Biochemist: The target is the PHF5-like protein of Giardia intestinalis, possibly just one domain of it. Our minibinder sits against a helical stretch and the loops nearby.

Target: MNSLQVCRGYTGSFVGHVCSSCEGRCVSCEASERGAASCRVAQICRVCSQRPRRACVLCGLPGTTLAYYCERCVMLEKDRDGCPVRISE

Starting binder: SDNVKIKKMEVIEGPKRKIVEIEFEDGKAINFVLRRDGKLVVYAEDKRNGILPKEVFRADKDGIEVNVENIFLLSPEQLKIALEKAREILQ

Predicted complex (target, then binder):
Amino acid sequence: MNSLQVCRGYTGSFVGHVCSSCEGRCVSCEASERGAASCRVAQICRVCSQRPRRACVLCGLPGTTLAYYCERCVMLEKDRDGCPVRISE
Amino acid sequence: SDNVKIKKMEVIEGPKRKIVEIEFEDGKAINFVLRRDGKLVVYAEDKRNGILPKEVFRADKDGIEVNVENIFLLSPEQLKIALEKAREILQ
Repeated sequence: MNSLQVCRGYTGSFVGHVCSSCEGRCVSCEASERGAASCRVAQICRVCSQRPRRACVLCGLPGTTLAYYCERCVMLEKDRDGCPVRISE
Repeated sequence: SDNVKIKKMEVIEGPKRKIVEIEFEDGKAINFVLRRDGKLVVYAEDKRNGILPKEVFRADKDGIEVNVENIFLLSPEQLKIALEKAREILQ
């Protein structure tokens, strides 16, 4: 079973990453439309920050670039309510 | 009629906020952001016309504050739906 849930743990100073195939996608709404990658760097909880190889917030593959929230999600306060890391099983 | 047909509804529950989104078939979307202190802030956007989210009203158990510059982003029917949903969330 591959039910993905979102962590929602308290975030601090740790930043998230995304893999190359998820680059440019907002970690909340997953849209890749213009402006998304640069609006606000996504923070993750301490537990998720300890995953190996800077695992991608969205898919868990090794991370290559910083994770971001898009402008829409920042305006909607979706960027400040818990760790966005997707958790399987 | 598309302005009252719901395309999707999502709920996000995090440690500090509950956020409910209603998207209509006409491309309007409403986001209800319930903060821990019981204050609800309601945003509207028009995805079809590229209008980013704007606050349309705030509410709590004591009353409603309307943002008069932005309230007309929602049709009267959509505003009625938003007010009914806000009351439901604040119960």

Structural biologist: The site comprises the target's helical E71, R72, M75 and L76, plus loop residues R8 to T11, E77, K78 and R80 to G82. Every structure and outcome here is a computed estimate, not a measurement.

Biochemist: Binder N31 touches target L76 and hydrogen-bonds to K78, R35 pairs with E77, and P53 rests against R72, M75 and L76. What does N31→Q + R35→D + P53→V do to complex formation?

Structural biologist: It is predicted to be strongly disfavoured, with no reliable pose. Aspartate could repel E77, but the substitutions aren't tested separately.

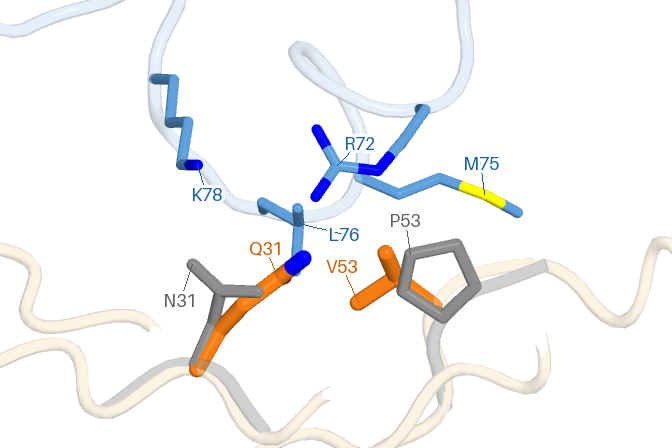
P53→V and N31→Q on the parent's pose near target R72, M75, L76 and K78, with old side chains gray, new ones orange and target residues blue. In every panel, a dashed line is a polar contact in that particular model; the text counts only contacts that most of the models share.

Biochemist: Binder R17 forms a salt bridge with E77 and hydrogen-bonds to R80 and D81, L52 touches E71 and M75, and P53 meets the helix. Does R17→Y + L52→R + P53→M weaken or strengthen the grip?

Structural biologist: It weakens the predicted grip greatly, and placement becomes uncertain. Losing R17's charge may contribute.

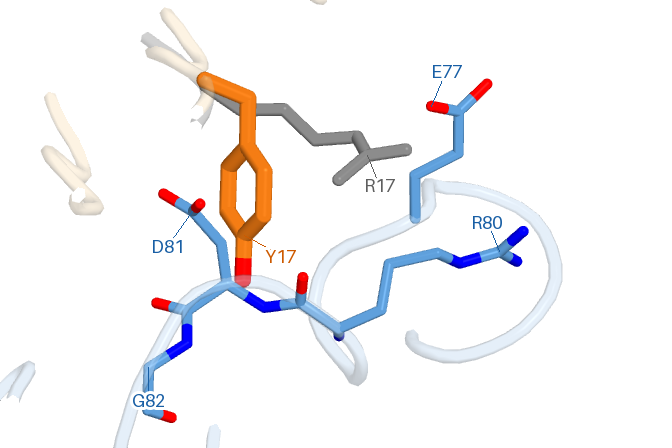
R17→Y on the parent's pose, beside target E77, R80, D81 and G82.

Biochemist: Binder E21 pairs with R72 and K78, and E45 with R72. Y43 touches L76 and hydrogen-bonds to E77. Is E21→T + Y43→H + E45→K a stronger or weaker candidate?

Structural biologist: Much weaker, the prediction suggests, with no settled arrangement. Removing both acids and putting lysine near R72 plausibly turns attraction into repulsion.

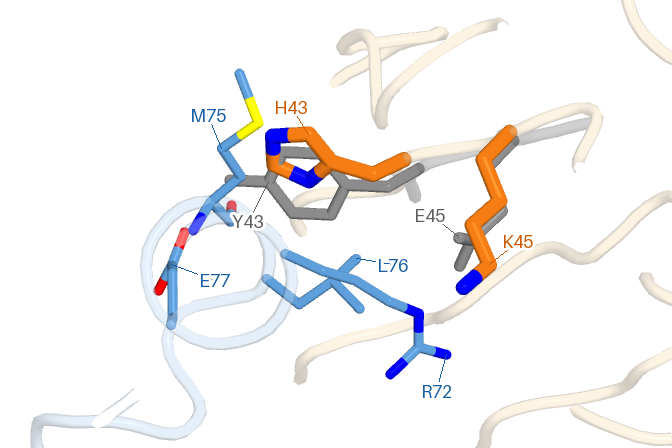
Y43→H and E45→K on the parent's pose, near target R72, M75, L76 and E77.

Biochemist: N31→S + E45→R + L52→I alters the binder's contacts with L76 and K78, R72, and E71 and M75, respectively. Tighter or looser?

Structural biologist: Far looser, as modelled, and not convincingly docked. Again a positive charge replaces R72's partner, though the other substitutions may matter too.

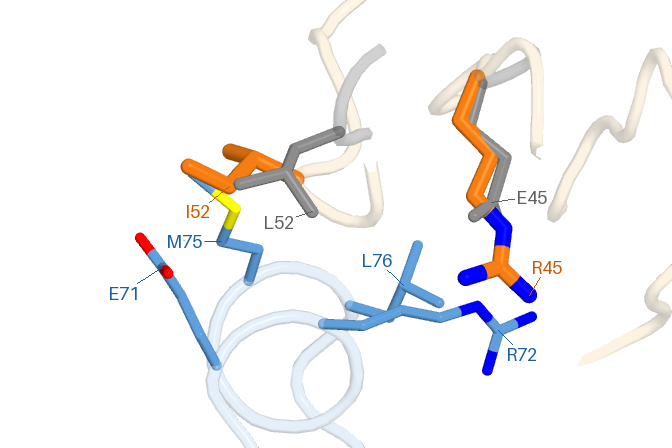
E45→R and L52→I on the parent's pose, near target E71, R72, M75 and L76.

Biochemist: How does binding shift with L52→M alone, where the leucine touches E71 and M75?

Structural biologist: Predicted binding shifts upward. Methionine keeps those neighbours and also reaches R72, probably because its flexible, unbranched chain lies better along the helix. This becomes the parent.

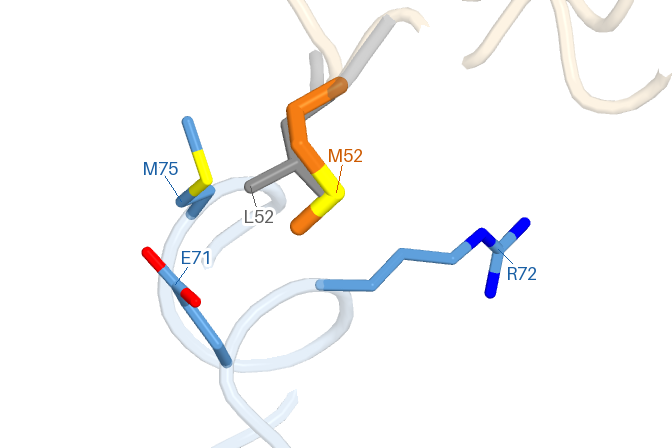
L52→M beside target E71, R72 and M75.

Biochemist: Binder P15 touches Y10, D81 and G82, while R17 pairs with E77 and E45 with R72. How does P15→D + R17→F + E45→Q rank against the parent?

Structural biologist: The parent is expected to bind far more strongly; the variant has no dependable pose. It gives up salt bridges and brings an acid near D81, either of which could hurt.

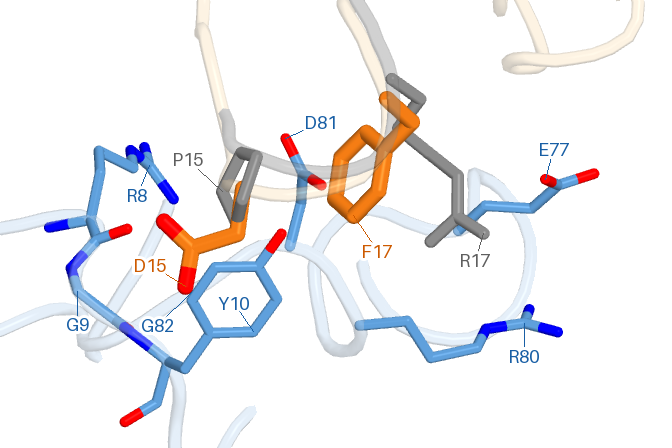
R17→F and P15→D on the parent's pose, near target Y10, E77, R80 and D81.

Biochemist: Binder G14 makes a backbone hydrogen bond to D81, P15 lies against the same loop, and V33 touches E77. Your prediction for G14→R + P15→M + V33→H?

Structural biologist: Complex formation is predicted to be heavily disfavoured, leaving contacts unclear. Glycine and proline have distinctive backbone preferences, so replacing both may reshape the binder's loop.

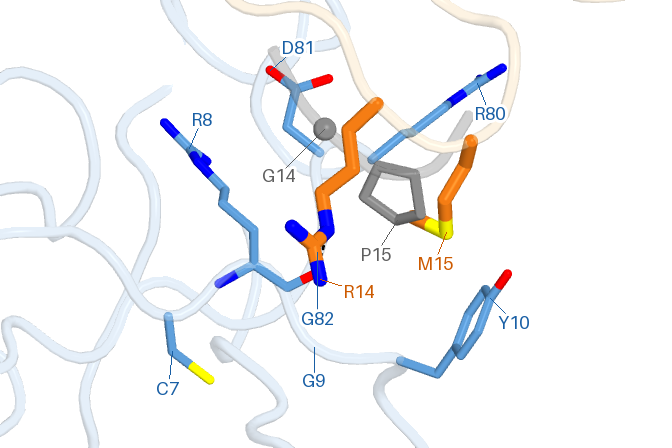
P15→M and G14→R near target R8, Y10, D81 and G82.

Biochemist: R17→V + F24→T + M52→S changes the binder's link to E77, R80 and D81, a strand residue without lasting target contact, and the methionine against the helix. What happens to the grip?

Structural biologist: The computed grip weakens sharply, with no trustworthy placement. Shorter side chains probably can't reach the old partners, and losing F24 might loosen the fold.

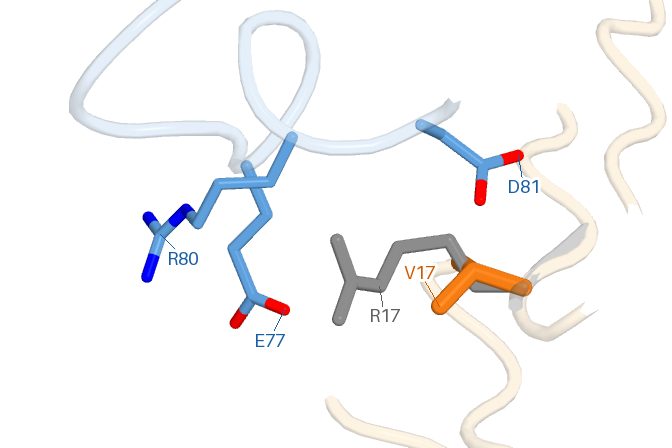
R17→V on the parent's pose, near target E77, R80 and D81.

Biochemist: Binder V33 touches E77. Is V33→L a stronger or weaker candidate?

Structural biologist: Much weaker, by prediction. Leucine still touches E77, but binder I12 leaves K78 and R17 loses its hydrogen bond to R80's backbone. The extra bulk may nudge the partners out of alignment.

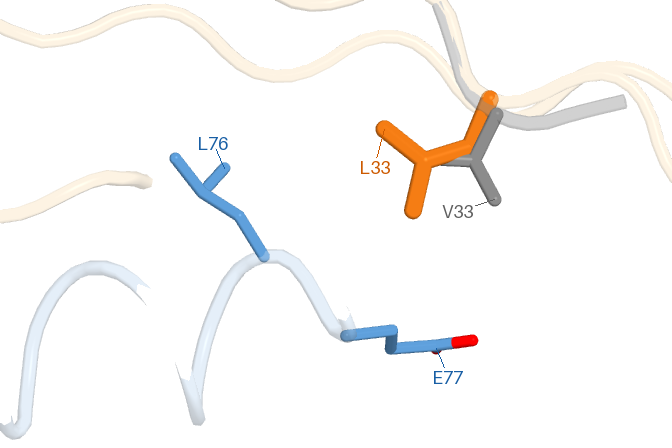
V33→L beside target L76 and E77.

Biochemist: Binder I71, in a loop, has no persistent target contact. Does I71→V bind more tightly or loosely?

Structural biologist: Neither; it is predicted to bind about as well. Valine stays clear of the target too, and the parent keeps isoleucine.

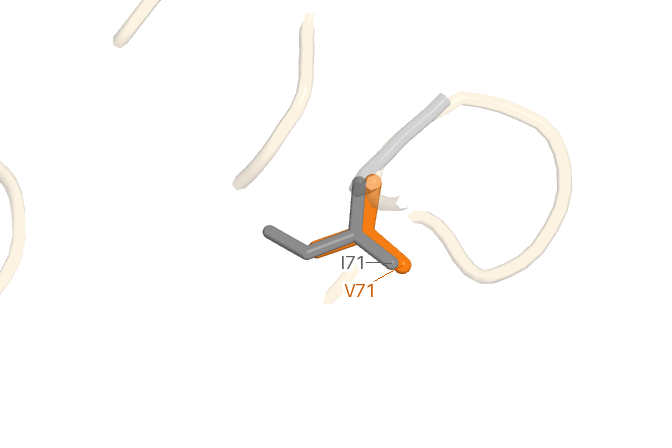
I71→V, with no target residue close enough to draw.

Biochemist: Binder E21 pairs with R72 and K78, Y43 meets L76 and E77, and P53 sits against the helix. How does binding shift with E21→Y + Y43→F + P53→Y?

Structural biologist: Steeply downward in the model, with no clear pose. The acid and Y43's hydroxyl disappear, and tyrosine may crowd proline's spot.

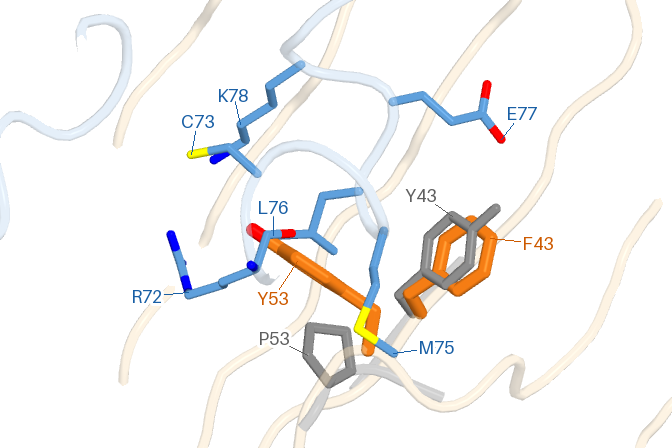
P53→Y and Y43→F on the parent's pose, near target R72, M75, L76 and E77.

Biochemist: Binder E13 only grazes R8 and D81, while R35 and Y43 both engage E77. Which binds more strongly, E13→M + R35→Q + Y43→F or the parent?

Structural biologist: The parent, by a wide predicted margin; the variant can't be placed reliably. Withdrawing both a charge and a hydroxyl from E77 is a plausible cause.

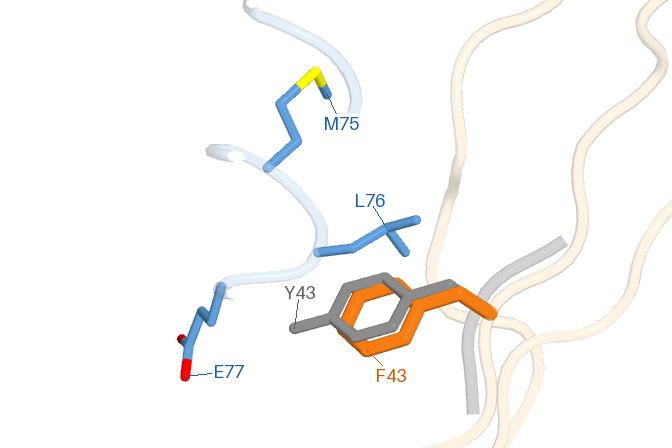
Y43→F near target M75, L76 and E77.

Biochemist: Binder N3 makes no regular target contact, K16 has a backbone hydrogen bond to D81, and I19 touches K78. What does N3→G + K16→F + I19→R do to complex formation?

Structural biologist: It is predicted to be strongly favoured. R19 still touches K78, adds a salt bridge with D81 and hydrogen-bonds to the backbone of L76 and E77. F16 lies against Y10, and G3 stays clear. Binder Y43 fits closer to E77, while I12 leaves K78 and R17 loses some contact with R80 and D81. Arginine's reach and hydrogen-bond donors seem well suited to this loop, though no substitution can take sole credit. All three go into the new parent.

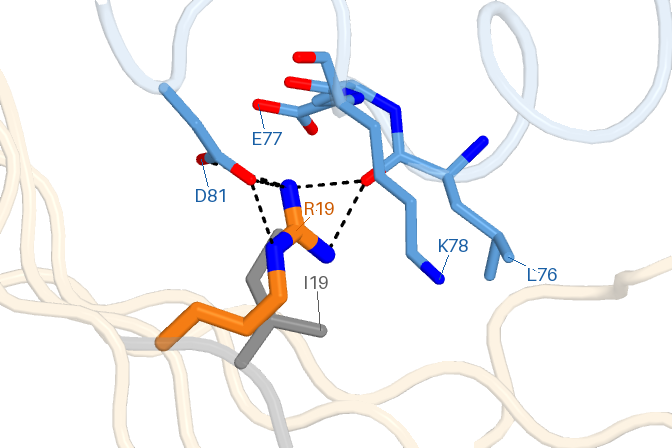
I19→R beside target L76, E77, K78 and D81.

Biochemist: Binder P15 now nestles against R8, G9, Y10 and G82. Does P15→N weaken or strengthen the grip?

Structural biologist: It weakens the predicted grip. Asparagine touches only Y10, so proline's compact, rigid ring probably fits better between these loops.

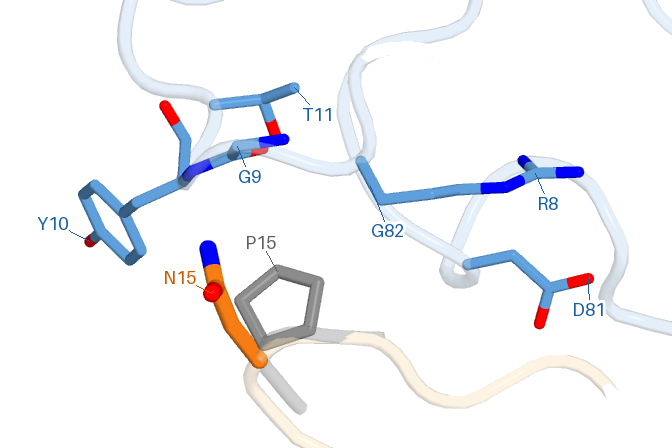
P15→N near target R8, G9, Y10 and G82.

Biochemist: Binder I12 now touches R8 and D81. Is I12→K a stronger or weaker candidate?

Structural biologist: Far weaker, the model suggests. Lysine loses that packing and brings its positive charge near R8, which likely repels it.

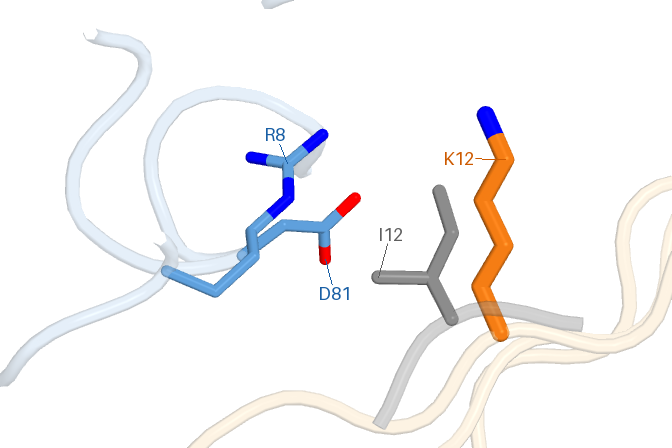
I12→K near target R8 and D81.

Biochemist: With binder I12 against R8 and D81, F16 against Y10, and P53 against R72, M75 and L76, is I12→K + F16→Q + P53→V tighter or looser?

Structural biologist: Much looser, as predicted. K12 holds no lasting contact, and both V53 and M52 lose R72. Q16 still touches Y10, and P15 gains a backbone hydrogen bond to it. Since I12→K is costly alone, we can't judge the others.

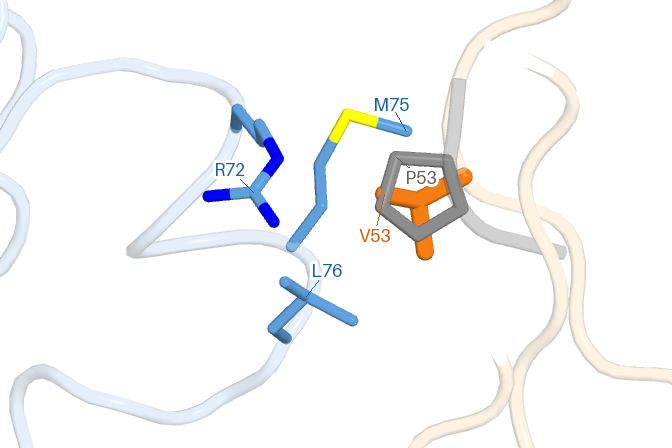
P53→V beside target R72, M75 and L76.

Biochemist: Binder Y43 lies against L76 and E77, hydrogen-bonding to the latter. How does binding shift with Y43→R?

Structural biologist: Predicted binding falls sharply. Arginine keeps both neighbours, forms a salt bridge with E77 and hydrogen-bonds to M75's backbone, while I12 loses R8 and D81. The local contacts don't explain the drop; perhaps the aromatic ring helps seat the whole binder.

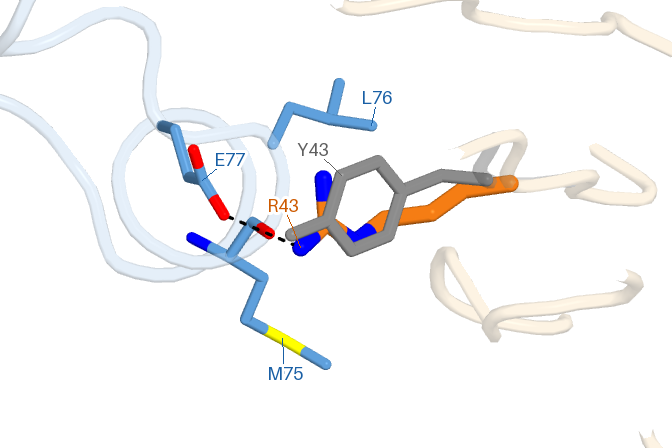
Y43→R beside target M75, L76 and E77.

Biochemist: Binder F16 touches Y10, R19 links D81 with the backbone of L76 and E77, and R35 pairs with E77. How does F16→Y + R19→K + R35→M rank?

Structural biologist: The parent is computed to bind far more strongly, and the variant's pose is unresolved. Lysine may not reproduce arginine's hydrogen bonds, and methionine cannot form R35's salt bridge.

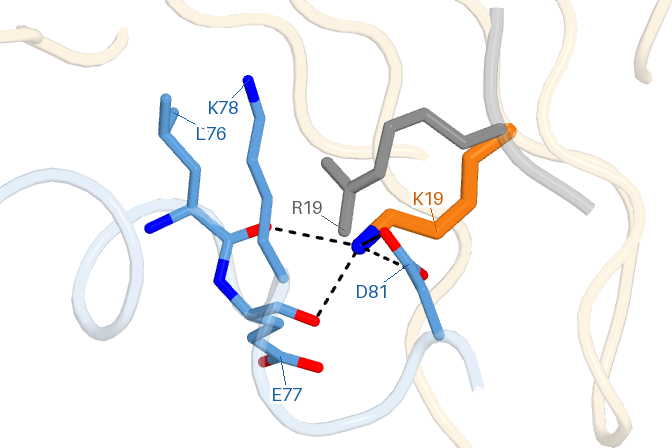
R19→K on the parent's pose, near target L76, E77, K78 and D81.

Biochemist: And F16→H alone, replacing the binder's ring against Y10?

Structural biologist: It is predicted to leave complex formation essentially unaffected. Histidine also rests against Y10, suggesting either ring will serve. The parent keeps phenylalanine.

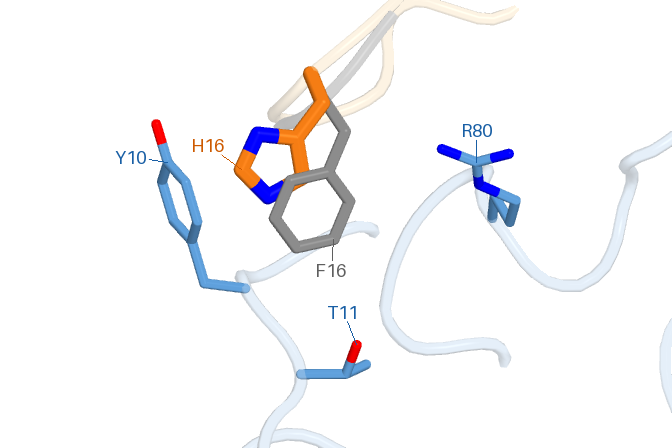
F16→H near target Y10, T11 and R80.

Biochemist: Which design comes out best?

Structural biologist: The one carrying N3→G + K16→F + I19→R + L52→M. It is predicted to bind far better than the start, with a confidently modelled interface.

Final binder: SDGVKIKKMEVIEGPFRKRVEIEFEDGKAINFVLRRDGKLVVYAEDKRNGIMPKEVFRADKDGIEVNVENIFLLSPEQLKIALEKAREILQ

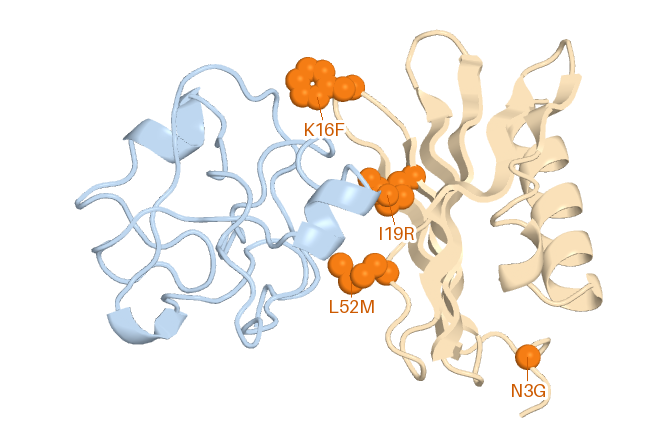
The final complex, with the target pale blue, the binder pale orange and side chains that differ from the start as orange spheres.

Biochemist: So what does this target want from a binder?

Structural biologist: The predictions favour charges matched to its surface: binder R17 and R35 for target E77, R19 for D81 and the nearby backbone, E21 for K78, and E45 for R72. That evidence comes from contacts and combined substitutions, so individual contributions remain uncertain.

They also favour close packing. On the target's helix, that means flexible M52, compact P53 and aromatic Y43, whose hydroxyl reaches E77. On its loops, it means nonpolar I12, rigid P15 and a ring such as phenylalanine or histidine at 16.

They argue against lysine at binder position 12, asparagine at 15, leucine in place of V33 and arginine at 43, even with its new salt bridge. Less certainly, they favour avoiding positive charge at 45 and keeping the partners of target E77 intact.